The target is acylphosphatase, a small enzyme that hydrolyses acyl phosphates. The site combines one face of a helix, rich in charged residues, with the neighbouring edge of a β-sheet.

Target sequence: MTIKTIQIVVTGQVQGVGFRFSTYQKATKIKLTGYVKNLSTGQVEIVTQGSEEQIKELLQWLDDGGPRSAHIERYHVTDYTKDTVFSRFAVTY

Starting nanobody (VHH): QVQLQESGGGLVQPGGSLRLSCAASGFTFSKYLMYWVRQAPEKGLEWVSTIGGRGLMLYYKESVKGRFTVSRDNAKNTLYLQMNSLKPEDAAQYYCATGDLGIDGTEFKYRGQGTQVTVSS

Modelled complex:
Amino acid sequence: MTIKTIQIVVTGQVQGVGFRFSTYQKATKIKLTGYVKNLSTGQVEIVTQGSEEQIKELLQWLDDGGPRSAHIERYHVTDYTKDTVFSRFAVTY
Amino acid sequence: QVQLQESGGGLVQPGGSLRLSCAASGFTFSKYLMYWVRQAPEKGLEWVSTIGGRGLMLYYKESVKGRFTVSRDNAKNTLYLQMNSLKPEDAAQYYCATGDLGIDGTEFKYRGQGTQVTVSS
Repeated sequence: MTIKTIQIVVTGQVQGVGFRFSTYQKATKIKLTGYVKNLSTGQVEIVTQGSEEQIKELLQWLDDGGPRSAHIERYHVTDYTKDTVFSRFAVTY
Repeated sequence: QVQLQESGGGLVQPGGSLRLSCAASGFTFSKYLMYWVRQAPEKGLEWVSTIGGRGLMLYYKESVKGRFTVSRDNAKNTLYLQMNSLKPEDAAQYYCATGDLGIDGTEFKYRGQGTQVTVSS
């Protein structure tokens, strides 16, 4: 089992609509660790750590549109290169 | 039953552009992650890009990020790869793929026959 960490930058109507809390709930249910936070650009950053299968489940949820209250236009995935180990999934500011 | 057919390859000079297409049939295209992978002579299969079923998710190999754009048209069951600023190291047989794969395409159930991209300097 390979542990992978990725950064996801989400574009759309995703701030002020409960998106971070919904992401926290979904990631915690899957047992992913990491964080979600708003960016000054209006985007939302998600950094998440787990198995490829766990990550794929989160990405599928986003590709299905995430929570009904948000509108995801697009999201970009990149590898996260810092050597950070996350013990939980948090909403950060 | 799953059929994937790549097209659009060719010979291009460094810095040039190509647009690859992949026609899909035999499955519900919009429900599956689609992948571009490539293989240069005497090299292993290399993942290039992944796109989510609705096209919201975009993921690229670092060396092609900013130069390549993956897209899909679910009404036409077609996957695309726009390749700009091509380099000699991009020369390869390009395949579209799908199935029960991870997010970066390390295993495939289905893959097309491929289309050749040649970059001459």

All structures and outcomes here are computed predictions of the interface, with no experiment behind them. Numbering is sequential along each chain, rather than an antibody scheme.

The nanobody's CDR2 pairs with the target strand at Y75 and V77, while CDR3 sits against target K4, K56 and L59. Each design is compared with the baseline, the best sequence so far.

## Design 1: L33E

L33 in CDR1 rests against target K56. The calculation disfavors glutamate here and finds no reliable bound arrangement. A charge pair looks tempting, but leucine may be the better partner for lysine's hydrocarbon stem.

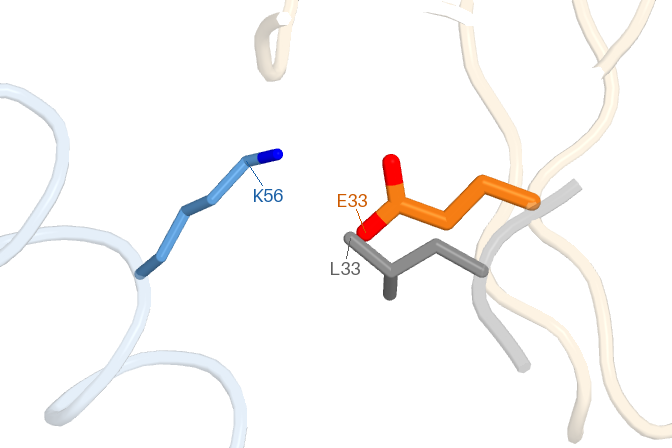
L33E beside target K56, with the old side chain gray, the new one orange and target residues blue. Throughout, dashed lines are the polar contacts of just the one model drawn; the text goes by what most predictions agree on, which may be fewer bonds.

## Design 2: Y59M

Y59 in CDR2 lies against target V77 and T78 and hydrogen-bonds to D79. Methionine is disfavored, leaving the nanobody's placement uncertain. It has neither the ring nor the hydroxyl, and either loss could matter.

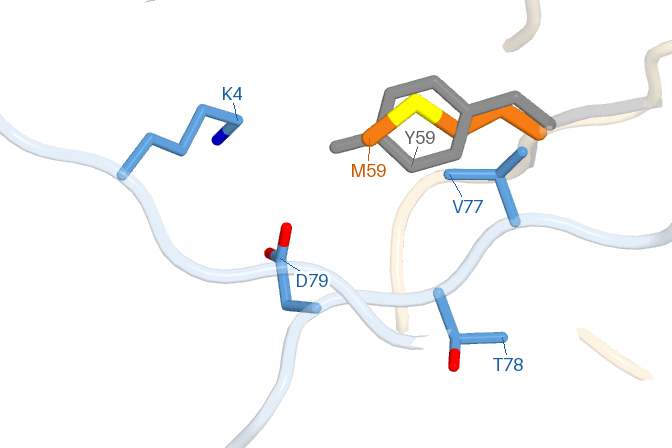
Y59M with target K4, V77, T78 and D79.

## Design 3: D100S and L101S

In CDR3, D100 grazes target K56, and the L101 backbone hydrogen-bonds to it. The two serines are favored and enter the baseline. S100 now makes the backbone bond, while S101 only brushes target E52 and K56. Small neutral residues may let the loop settle better, though neither substitution can be credited alone.

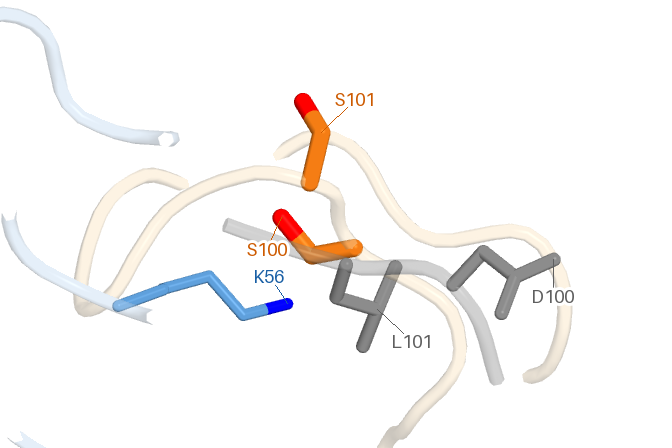
D100S and L101S near target K56.

## Design 4: R54T and S101Y

R54 in CDR2 lies along target D63 and D64, hydrogen-bonding to their backbones; S101 has only its light contacts. This pair is strongly disfavored, with no dependable complex. Losing arginine's reach or crowding CDR3 with tyrosine could each be responsible.

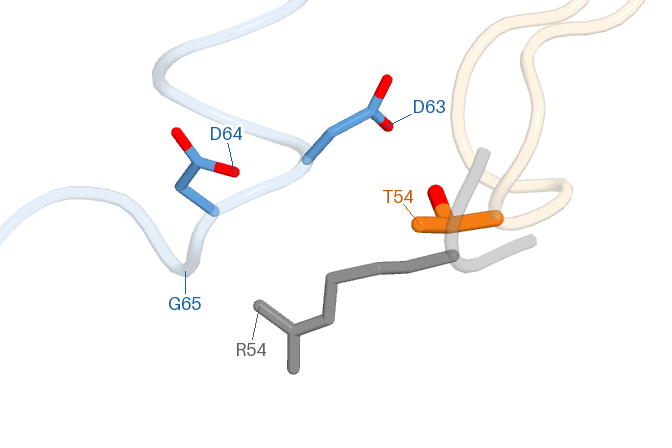
R54T with target D63, D64 and G65.

## Design 5: G55Y and G102L

G55 in CDR2 skims target D63, and G102 in CDR3 skims target E52 and K56. The calculation strongly disfavors enlarging both and cannot place the nanobody confidently. At least one position probably lacks room or needs glycine's backbone freedom.

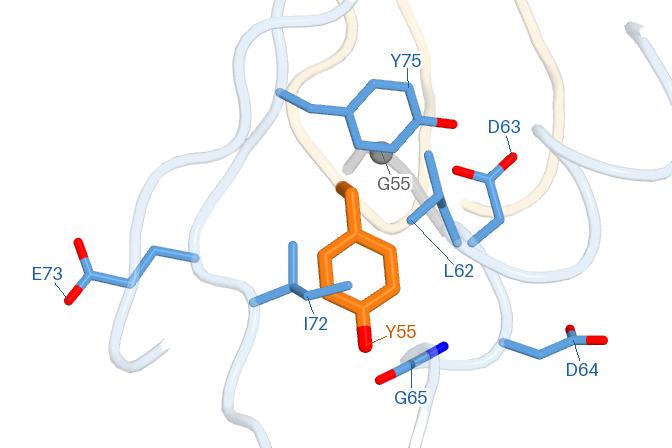
G55Y among target residues including D63, I72 and Y75.

## Design 6: L33Q and L58T

L33 contacts target K56, while L58 in CDR2 leans on target H76 and pairs its backbone with Y75 and V77. The combination is strongly disfavored and yields no trustworthy geometry. Threonine can still make backbone bonds, so lost hydrophobic contact at either position is a plausible cause.

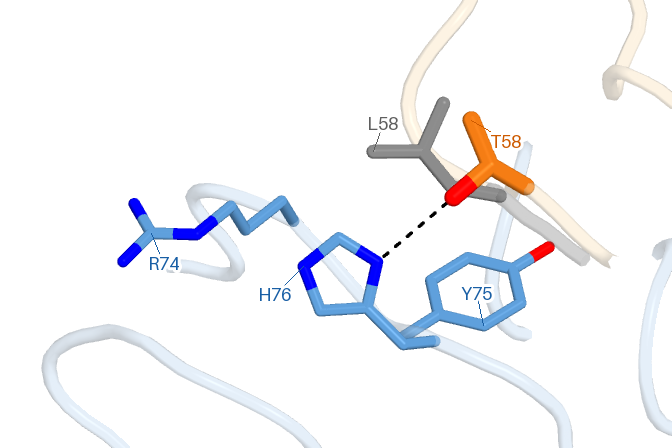
L58T beside target R74, Y75 and H76.

## Design 7: Y35D

Y35 in CDR1 only just reaches target K56. Aspartate is disfavored, and the binding mode is unresolved. So slight a contact doesn't explain the result; the ring may support the nanobody's own loops.

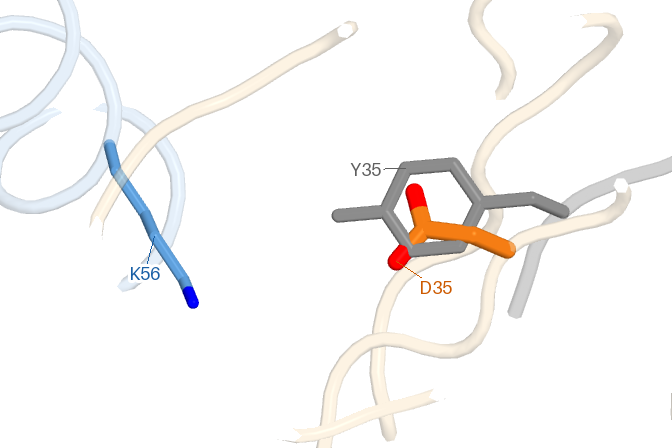
Y35D near target K56.

## Design 8: S100W

The nanobody's S100 hydrogen-bonds to target K56 through its backbone. The calculation strongly disfavors tryptophan, giving no convincing complex. Both aspartate and serine are accommodated here, which suggests that the large indole crowds the loop.

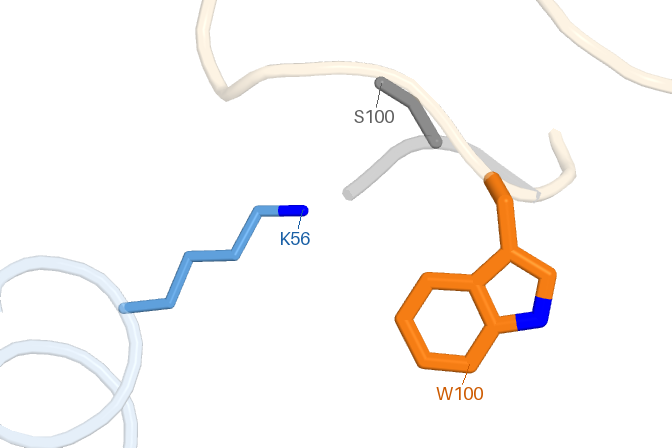
S100W near target K56.

## Design 9: I103V

I103 in CDR3 nestles among target K4, I6, K56 and L59. Valine is disfavored. It keeps the K56 and L59 contacts but loses K4 and I6, while the nanobody's Y59 gains a hydrogen bond to target K4. One carbon fewer probably leaves this patch underfilled.

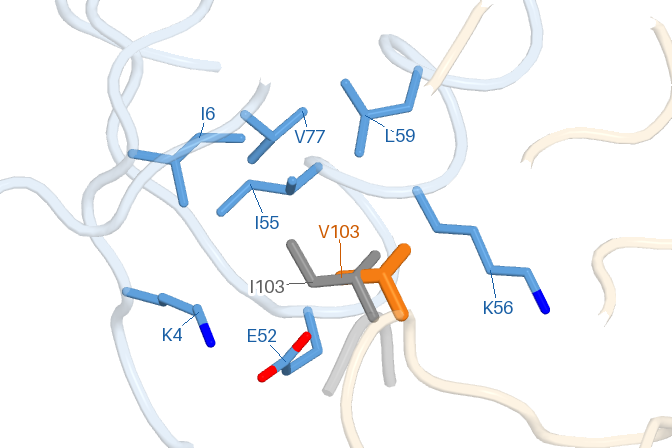
I103V among target residues including K4, I6, K56 and L59.

## Design 10: L56I

L56 in CDR2 touches target D63 and Y75 and makes backbone hydrogen bonds to both. The calculation favors isoleucine, which joins the baseline.

I56 keeps the backbone pairing with target Y75 and lies against R74 and Y75. It leaves target D63, as do the backbone bonds from nanobody G53 and R54 and the packing from R54. Meanwhile, the I103 backbone gains a bond to target E52. β-branched residues suit strands, which may explain why this trade pays.

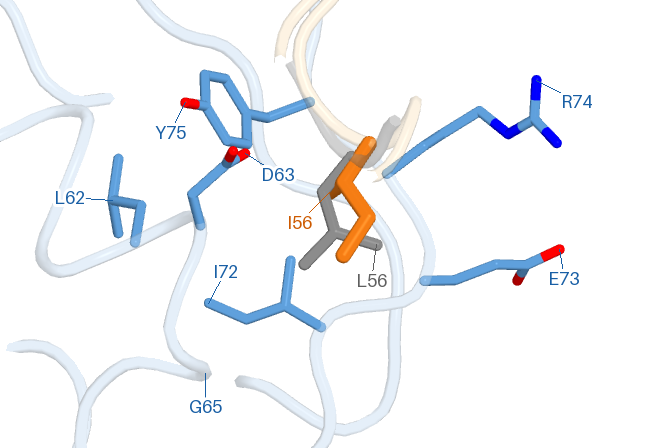
L56I with target residues including D63, R74 and Y75.

## Design 11: I103S

Alongside that backbone bond, I103 now contacts target K4, K56 and L59. Serine is strongly disfavored, with no reliable placement. It fares worse against its baseline than valine did, consistent with a need for nonpolar bulk against the leucine and lysine stems.

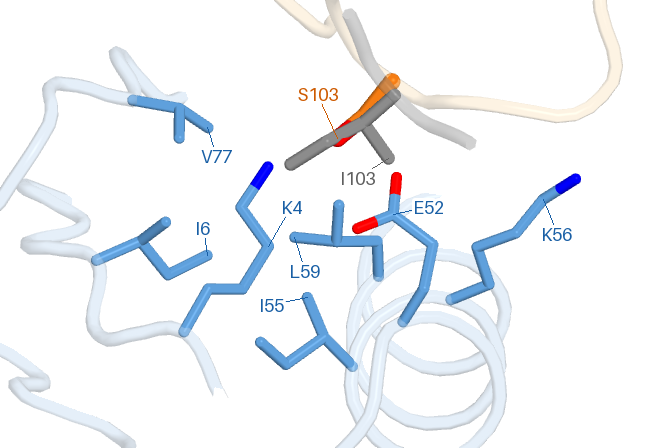
I103S facing target residues including K4, E52, K56 and L59.

## Design 12: M57L and I103K

M57 in CDR2 covers target Y75 and V77, and I103 sits between target K4, K56 and L59. The calculation strongly disfavors the pair and settles on no clear complex. A lysine between two target lysines is likely repulsive, but M57L may also contribute.

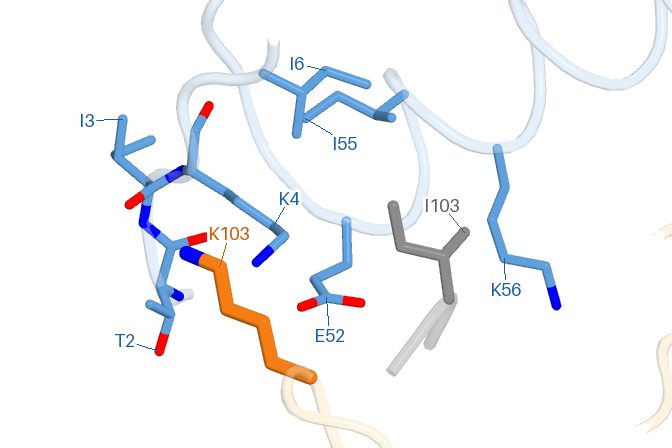
I103K laid onto the earlier design's pose, near target K4, E52 and K56.

## Design 13: G52L

G52 in CDR2 makes only glancing contact with target D63. Leucine is strongly disfavored, and its contacts cannot be assigned with confidence. A bulky side chain may push the loop out of its strand-pairing shape.

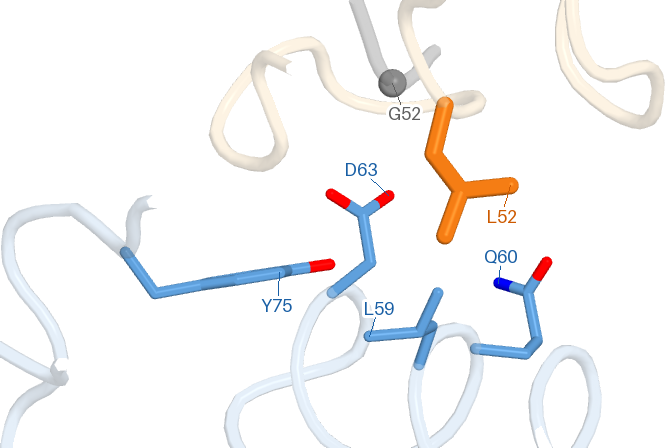
G52L with target L59, Q60, D63 and Y75.

## Design 14: M57G and Y59P

M57 contacts target Y75 and V77; nanobody Y59 spans target V77 to D79 and hydrogen-bonds to D79. Together the substitutions are strongly disfavored, without a credible bound model. Glycine removes a side chain and proline a backbone NH, so either could disrupt the strand around L58.

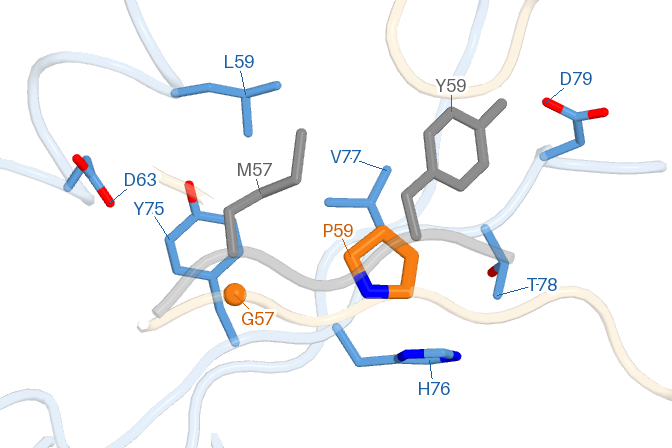
M57G and Y59P along target Y75 to D79.

## Design 15: G102S

G102 in CDR3 lightly touches target E52 and K56. Serine is favored by the calculation and is carried forward. It hydrogen-bonds to target E52, probably supplying a partner for the carboxylate without much added bulk.

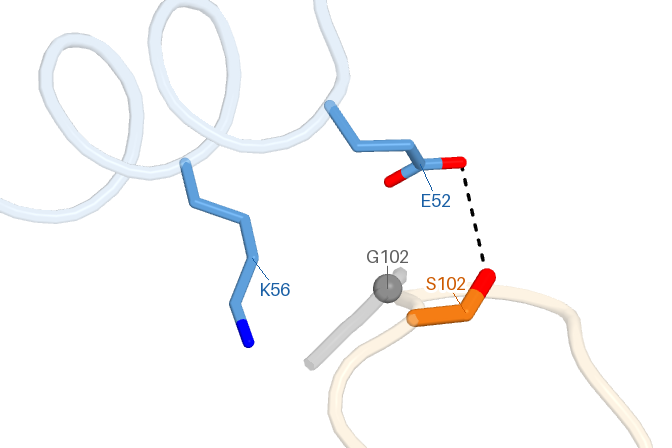
G102S with target E52 and K56.

## Design 16: S102D and I103Y

S102 bonds to target E52, while I103 fills the patch at target K4, K56 and L59. This pair is strongly disfavored.

D102 forms a salt bridge with target K56 but sits near the negative E52. Y103 contacts target I55, K56 and L59, losing K4. Nanobody S101 also gains a bond to target K56, and D104 is no longer close to target D79. Repulsion at 102, a poorer fit at 103, or both may outweigh these gains.

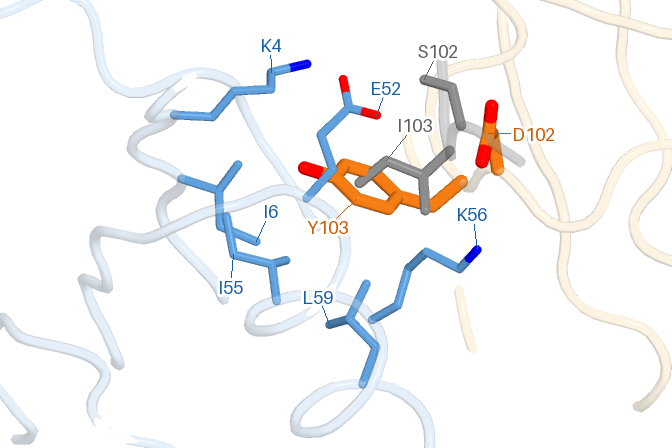
S102D and I103Y among target residues including E52, I55, K56 and L59.

## Design 17: S101N

In the current baseline, the S101 backbone hydrogen-bonds to target K56. The calculation is essentially indifferent to asparagine, so serine stays. N101 keeps the same bond, suggesting that these two small polar side chains are interchangeable here.

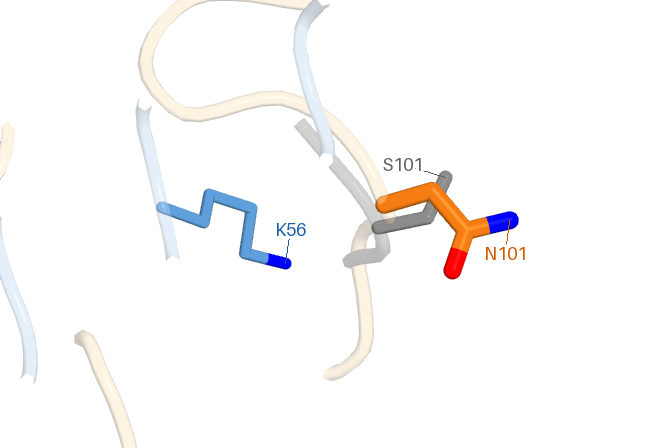
S101N beside target K56.

## The resulting nanobody

The best design is design 15, carrying L56I, D100S, L101S and G102S. The calculation strongly favors it over the start, although its predicted interface is only moderately confident.

Final sequence: QVQLQESGGGLVQPGGSLRLSCAASGFTFSKYLMYWVRQAPEKGLEWVSTIGGRGIMLYYKESVKGRFTVSRDNAKNTLYLQMNSLKPEDAAQYYCATGSSSIDGTEFKYRGQGTQVTVSS

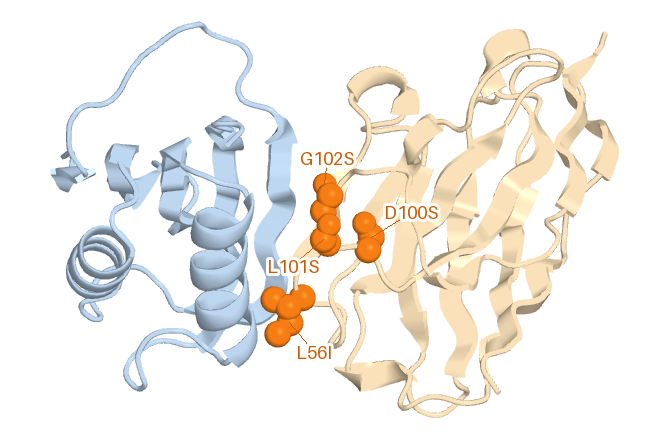
The final complex, with the target pale blue, the nanobody pale orange and side chains that differ from the start as orange spheres.

The predictions favor a binder that extends the target's sheet. Nanobody I56 and L58 pair with the backbone at target Y75 and V77, with isoleucine preferred over leucine at 56. M57 adds nonpolar contact, Y59 offers a ring and a hydrogen bond to target D79, and R54 reaches the backbone of target D63.

Against the helix, they favor small neutral residues at nanobody positions 100 to 102, including a serine at 102 for target E52. Isoleucine is the best residue tried at 103, and D104 pairs with target K4.

They argue against bulk at nanobody positions 52 and 100, acids at 33 and 35, methionine at 59, and a smaller side chain at 103. Paired substitutions add less certain warnings against large residues at 55 and 102, strand breakers in CDR2, and charges placed beside like charges on the target.